The site on this Rhizobium nodulation protein posed a mixed chemical problem. Its helices presented leucine, methionine, isoleucine and tyrosine side chains among several glutamates, so a binder had to cover nonpolar surface beside charged groups that are costly to remove from water.

Target sequence: MARSNRREAGRRRLAMRLPQMRKLIMAACDPLQLELFEAYQMAVEARDAVQRQRCNPNLVREYDETCFEIEQHVIRAIREPAFA

Starting nanobody (VHH): QVQLQESGGGLVQPGSSLRLSCAASGFAFSVFSMHWVRQAPGKGPEWVSSISHSSDTTNYATSVKGRFSISRDNPSKTLYLQMNSLRPEDSAVYYCAAGLTNAPPDDLDLYDYRGQGTQVTVSS

Predicted starting complex, target first:
Amino acid sequence: MARSNRREAGRRRLAMRLPQMRKLIMAACDPLQLELFEAYQMAVEARDAVQRQRCNPNLVREYDETCFEIEQHVIRAIREPAFA
Amino acid sequence: QVQLQESGGGLVQPGSSLRLSCAASGFAFSVFSMHWVRQAPGKGPEWVSSISHSSDTTNYATSVKGRFSISRDNPSKTLYLQMNSLRPEDSAVYYCAAGLTNAPPDDLDLYDYRGQGTQVTVSS
């Protein structure tokens, strides 16, 4: 399924992006975290597509902000699993 | 399975209020910007309102500003649209839709996810 492939791609990207959290990201099984990994990959793919076409730098910036916010949600979910 | 399910539509008289709800599941609702888009019979889709993932930024179409209020509850994965002072021209199918930015796309098919819609009919 394309969702499963995106989920695992997002996991790997986040583990590279947040090396201090790599072991926890690679071990994550919580549905909320898996959904965050998928959203991250979607945002990265969309950002790269817009950037490659050079059609809207403001939209690239918005996707960059989204990627950053997802990173923060992942960090929070790891730190507060009982409240995630 | 991603689901967006709208509810709260109905037939009302002009000047009435309605509150639409959209229940989300199967995706990370809390990191998506959410939008309301409406489509009257025989017309193209019309963007109505957007809310950022944190609720810090809300935007409205000129035609609804001051009458409609968008809100969300991230713990319950629910999006809302409070519609006051309804007019016959507000009659449409209302869709909730998810995007990864606050900027609404021009095309309903460009949102990452959308629901099936709920009918709102305002007539005397």

All structures and binding outcomes described here came from computation, and none was measured. Residues were numbered sequentially along each chain, without an antibody numbering scheme.

In the starting model, the nanobody met the target mainly through its CDR1 and CDR3 loops. Each mutant carried one or more replacements in the nanobody and was compared with the reference, the best design up to that point, from which it was made.

## Mutant 1

Leu100→Val was predicted to be deleterious. In CDR3, leucine had rested against target Met42, Ala43, Tyr63 and Thr66, with a backbone hydrogen bond to Thr66. The mutant could not be placed reliably, but the shorter, branched valine may have fallen short of that surface.

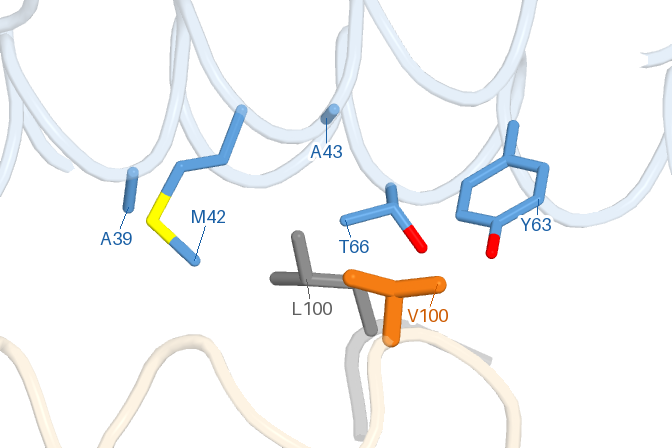
Leu100→Val overlaid on the reference pose near target Met42, Ala43, Tyr63 and Thr66, with the old side chain gray, the new one orange and target residues blue. These views use one predicted model apiece and draw its polar contacts as dashes; the discussion ignores those that don't recur across predictions.

## Mutant 2

Gly26→Tyr, Val31→Asn and Leu100→Phe together were expected to give a weaker binder. In CDR1, Gly26 had made a backbone hydrogen bond to target Arg3, and Val31 had covered target Ile70 and His73. No dependable pose emerged, and neither change could be separated from the one in CDR3.

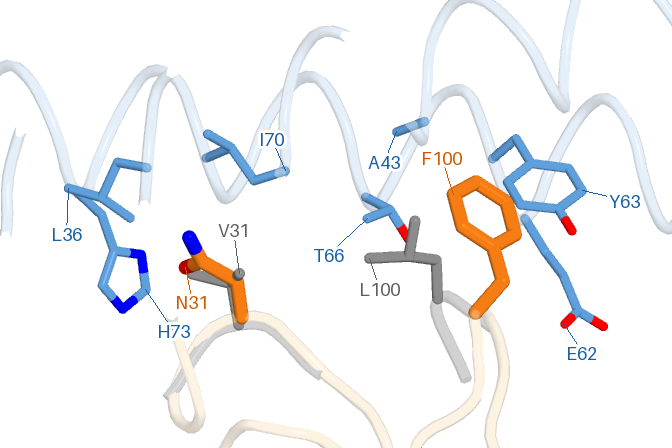
Leu100→Phe and Val31→Asn on the reference pose, with target Tyr63, Thr66, Ile70 and His73.

## Mutant 3

The combination of Ser30→Asp, Leu100→His and Asn102→His was predicted to be deleterious. Ser30 had only grazed target His73, while Asn102 had formed a backbone hydrogen bond with target Glu62. A polar ring may have suited leucine's largely nonpolar site poorly, but the pose was uncertain and no replacement was isolated.

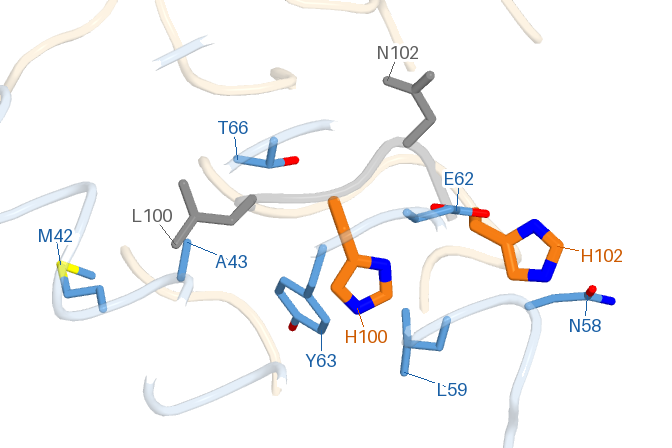
Leu100→His and Asn102→His on the reference pose, with target Met42, Glu62, Tyr63 and Thr66.

## Mutant 4

With Ala28→Leu, the nanobody was expected to be a weaker binder. This CDR1 alanine had sat against target Glu35 and Leu36. There may have been little room for more than a methyl group, although no trustworthy pose was available to confirm crowding.

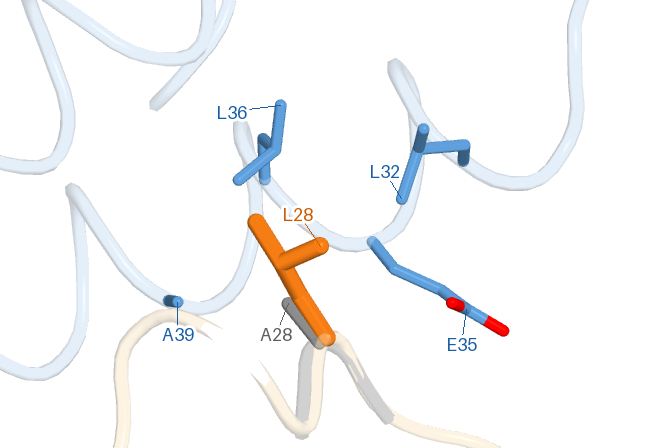
Ala28→Leu on the reference pose, beside target Leu32, Glu35, Leu36 and Ala39.

## Mutant 5

Leu100→Trp was predicted to be deleterious. Whether the indole could keep leucine's contacts around target Met42 and Tyr63 remained unresolved. Since the smaller valine had also fared worse, shape seemed to matter more here than hydrophobic bulk.

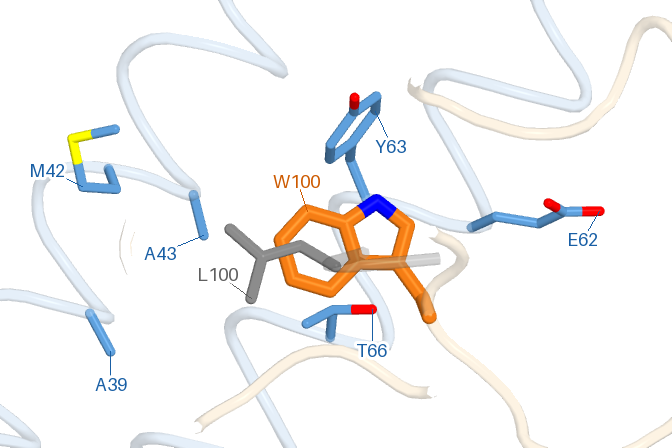
Leu100→Trp among target Met42, Ala43, Tyr63 and Thr66.

## Mutant 6

Tyr113→Met was expected to yield a weaker binder. The CDR3 tyrosine had lain against target Met42, and the mutant's placement was unclear. Aromatic rings pair well with methionine sulfur, an interaction that a flexible chain probably could not reproduce.

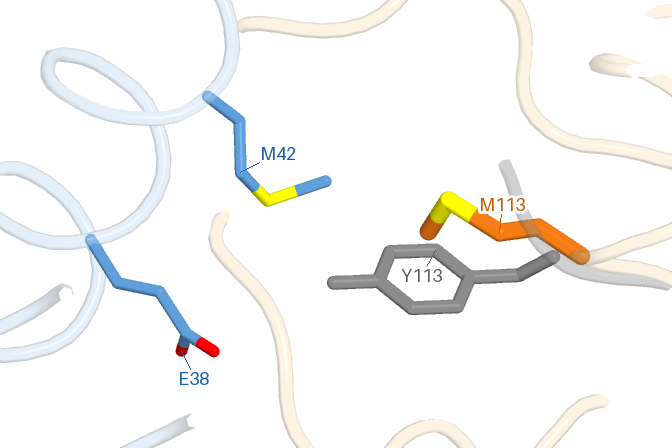
Tyr113→Met on the reference pose, near target Glu38 and Met42.

## Mutant 7

Ser30→Lys was predicted to be neutral. Where this CDR1 serine had brushed target His73, lysine lay against target Tyr63 in a shifted pose, and binder Asn102 gained a backbone hydrogen bond to target Glu35. The rearrangement offered no apparent advantage, and the starting design remained the reference.

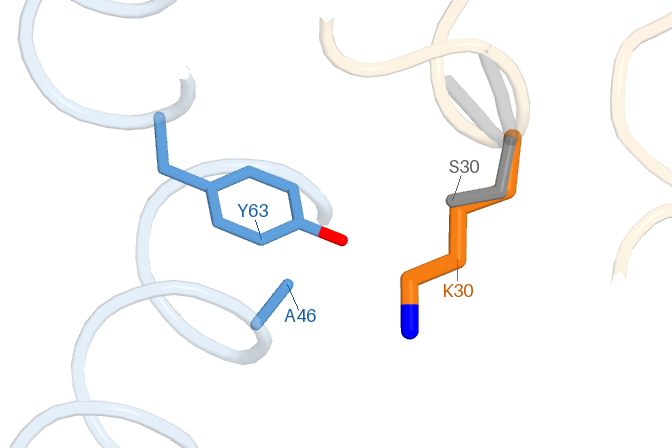
Ser30→Lys near target Ala46 and Tyr63, with the reference overlaid on the mutant's pose.

## Mutant 8

His53→Ser was predicted to be beneficial. The CDR2 histidine had scarcely contacted target Glu69, whereas serine formed a hydrogen bond to it. A small hydroxyl donor could probably approach the carboxylate at a better angle than the ring had. This mutant became the reference.

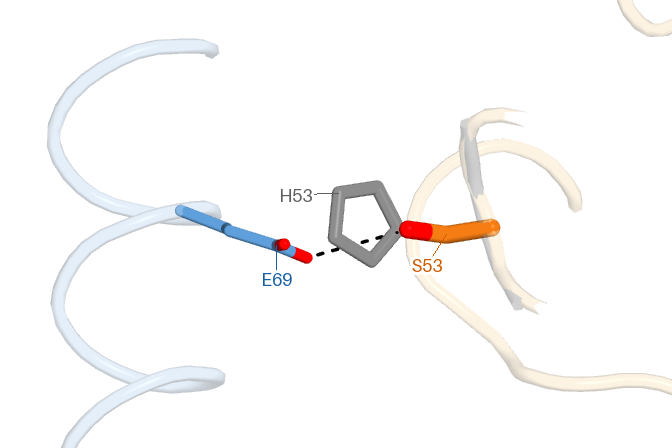
His53→Ser beside target Glu69.

## Mutant 9

Ser30→Pro was expected to make a much weaker binder. Serine's marginal contact with target His73 hardly explained so large an effect, and the mutant had no reliable pose. Proline restricts the backbone and lacks an amide hydrogen, so it may have distorted CDR1.

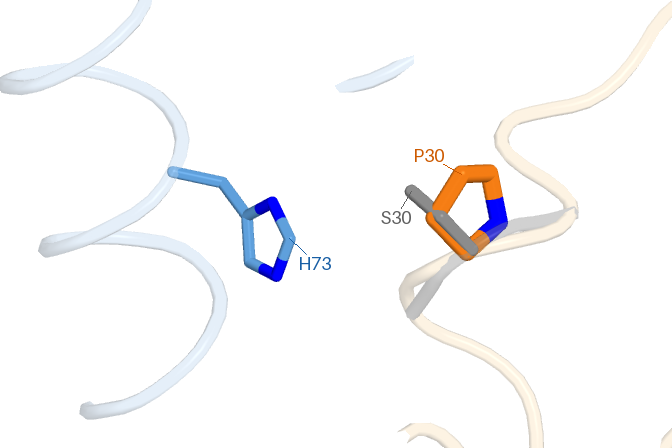
Ser30→Pro on the reference pose, near target His73.

## Mutant 10

Asp112→Trp was predicted to be deleterious. In CDR3, aspartate had touched target Met42, and tryptophan extended this contact to Glu38 and Ala39. Binder Ala103 gained a backbone hydrogen bond to target Glu62, and binder Tyr113 a hydrogen bond to target Glu35.

However, binder Gly26, Ala28 and Phe32 lost their respective contacts with target Arg3, Glu35 and Met42. The large ring appeared to win local packing at the expense of CDR1.

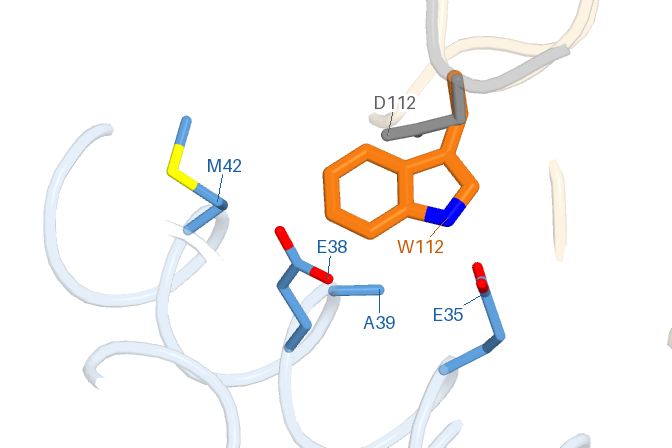
Asp112→Trp with target Glu35, Glu38, Ala39 and Met42, the reference overlaid on the mutant's pose.

## Mutant 11

For Tyr113→Asn, the prediction was strongly deleterious. The ring that had covered target Met42 was gone, and no convincing pose was found. As with methionine at this position, the loss of a broad aromatic face was a plausible cause.

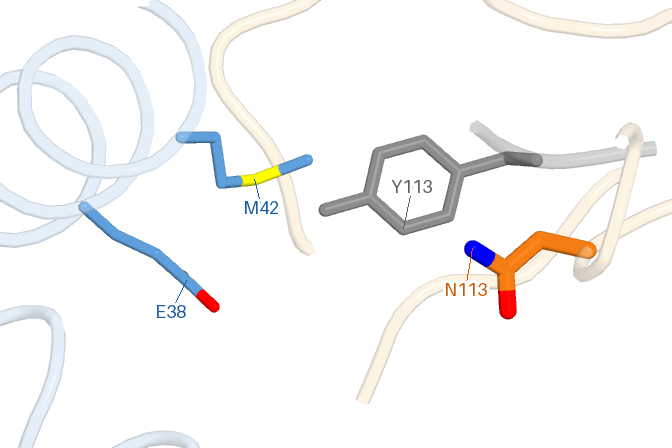
Tyr113→Asn near target Glu38 and Met42.

## Mutant 12

The Thr101→Tyr mutant was expected to be a far weaker binder. This CDR3 threonine had nestled against target Leu59, Glu62 and Tyr63. Tyrosine was probably too large for that space, though its own contacts could not be established.

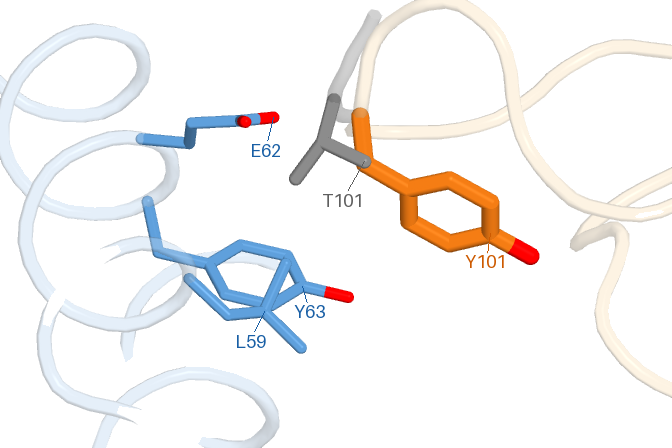
Thr101→Tyr on the reference pose, among target Leu59, Glu62 and Tyr63.

## Mutant 13

Asp112→Glu was predicted to be beneficial. Glutamate kept both the charge and the contact with target Met42, while binder Phe32 gained packing against target Ala39. The extra methylene may have let the loops settle more closely. The new reference carried Ser53 and Glu112.

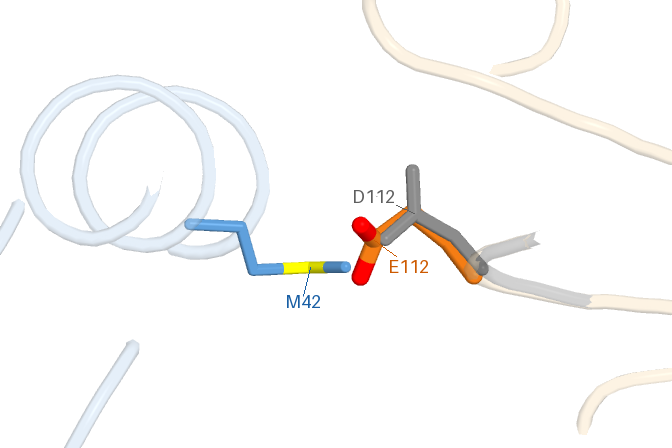
Asp112→Glu beside target Met42.

## Mutant 14

Asp56→Gly came out as neutral in the prediction. Neither residue at this CDR2 position made a lasting contact with the target, which probably explained the indifference. The replacement was not kept.

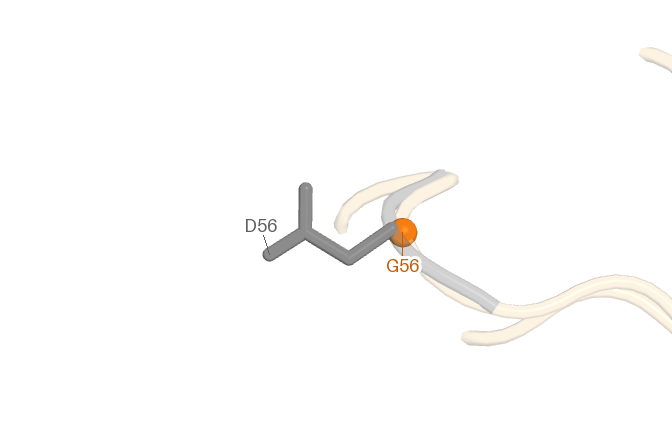
Asp56→Gly, with no target residue close enough to be drawn.

## Mutant 15

Leu100→Met was expected to produce a weaker binder. Methionine retained contact with target Met42, Ala43 and Tyr63, as well as the backbone hydrogen bond to Thr66, but lost the packing against that threonine. An unbranched chain of similar size seemed to fill the site less completely.

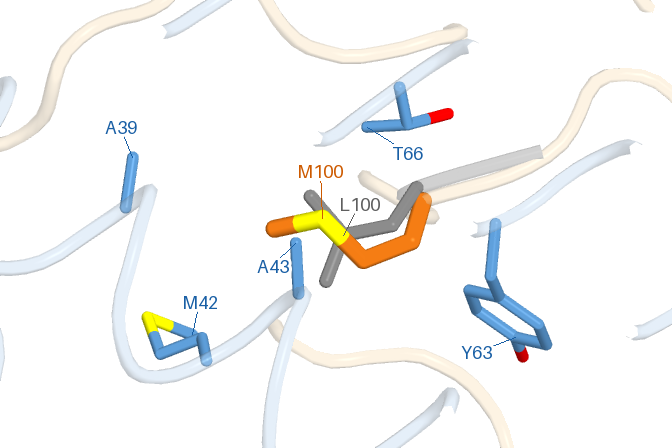
Leu100→Met among target Met42, Ala43, Tyr63 and Thr66.

## Mutant 16

Gly26→His, Phe27→Arg and Ala28→Trp were jointly predicted to be strongly deleterious. This CDR1 stretch had met target Arg3, Glu35 and Leu36, with Phe27 only skimming Glu35. Crowding or a change in loop shape could have been responsible, but the pose was unreliable and the individual effects were unknown.

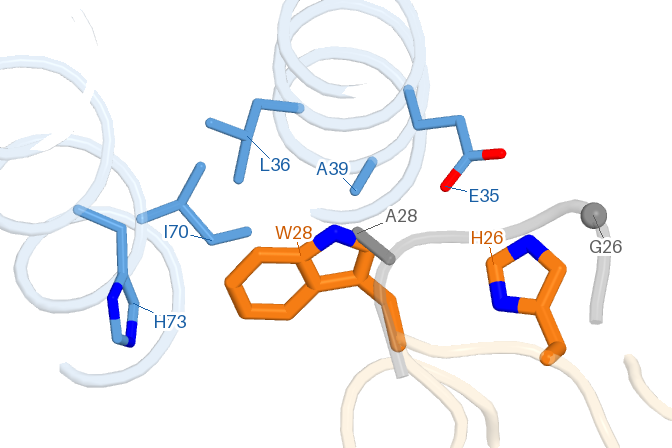
Ala28→Trp and Gly26→His, with target Glu35, Leu36, Ala39, Ile70 and His73.

## Mutant 17

After Ser53→Ile, the nanobody was expected to be a much weaker binder. The hydrogen bond to target Glu69 gave way to glancing contacts with Thr66, Glu69 and His73, and binder Leu100 lost its packing against target Ala43 and Thr66. Nonpolar bulk beside the carboxylate apparently disturbed CDR3 as well.

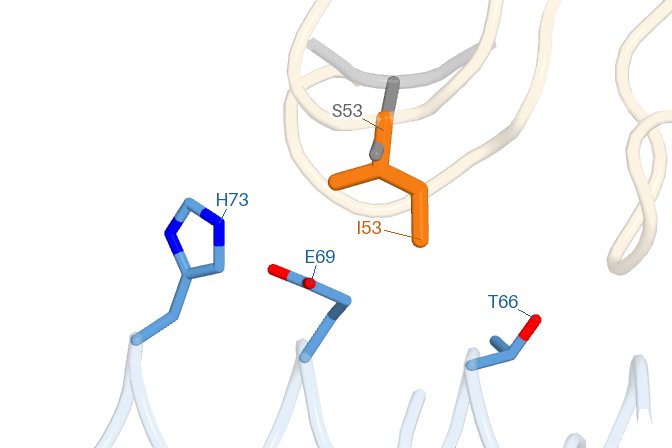
Ser53→Ile near target Thr66, Glu69 and His73.

## Mutant 18

Ser52→Arg, Ala103→Glu and Glu112→Asp together were predicted to be beneficial. In CDR2, Ser52 had lacked a consistent partner, whereas arginine formed a salt bridge with target Glu65. In CDR3, Ala103 had just reached target Glu62, and its replacement leaned on target Leu59 while bringing a like charge near Glu62. Binder residue 112 stayed against target Met42.

The salt bridge may have outweighed that repulsion and the reversal of an earlier gain, but no mutant isolated it. All three replacements passed into the reference.

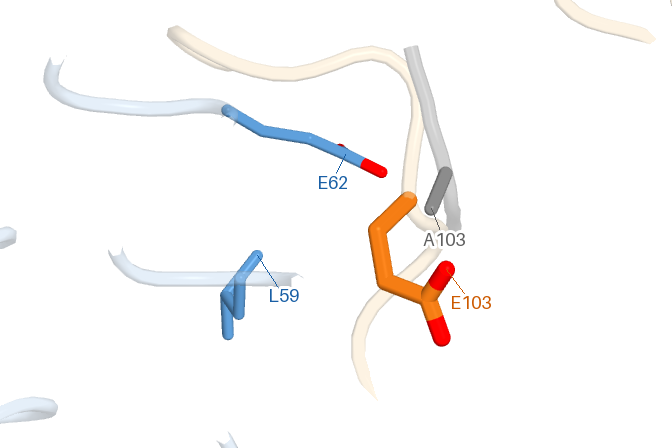
Ala103→Glu beside target Leu59 and Glu62.

## Mutant 19

Ser30→Pro, made in the updated reference, was again predicted to be strongly deleterious. Serine and proline both made only faint contact with target His73, so contacts did not explain the result. Because lysine had been tolerated here, a backbone effect remained the likelier cause.

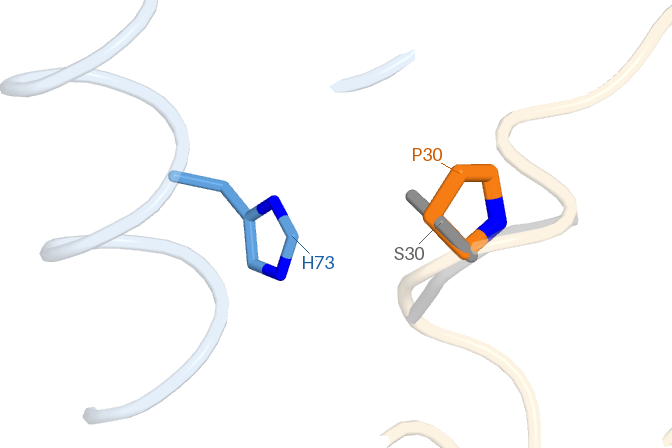
Ser30→Pro near target His73.

## What the predictions favored

Mutant 18 was the best design overall and was expected to be a far stronger binder than the start. Its interface was modelled with confidence, and its net replacements were Ser52→Arg, His53→Ser and Ala103→Glu.

Final sequence: QVQLQESGGGLVQPGSSLRLSCAASGFAFSVFSMHWVRQAPGKGPEWVSSIRSSSDTTNYATSVKGRFSISRDNPSKTLYLQMNSLRPEDSAVYYCAAGLTNEPPDDLDLYDYRGQGTQVTVSS

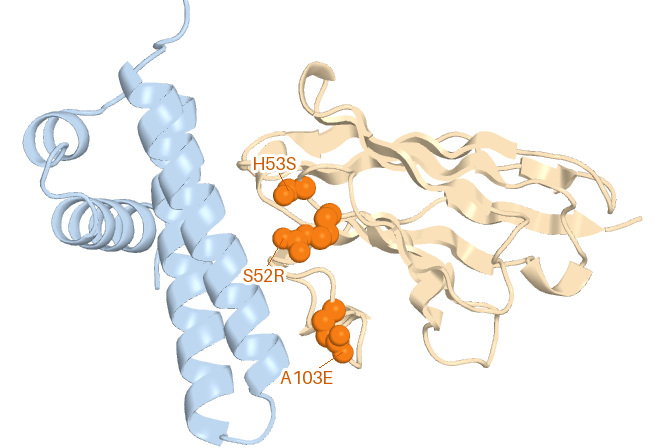
The final complex, with the target pale blue, the binder pale orange and the side chains that differ from the start as orange spheres.

The predictions favored a closely fitted core around target Met42 and Tyr63. In the binder, this meant leucine at 100, a compact threonine at 101 and an aromatic tyrosine at 113. Position 112 suited an acidic residue, with glutamate ahead of aspartate when compared directly. CDR1 extended the interface through the Gly26 backbone, a small Ala28 and the nonpolar Val31 and Phe32.

Facing the target's glutamates, the predictions favored a small hydrogen bond donor at binder position 53 for Glu69 and, less certainly, arginine at 52 for Glu65. They argued against extra bulk at 28, 101 and 112, proline at 30, a bulky nonpolar residue at 53, loss of the ring at 113, and every tested departure from leucine at 100.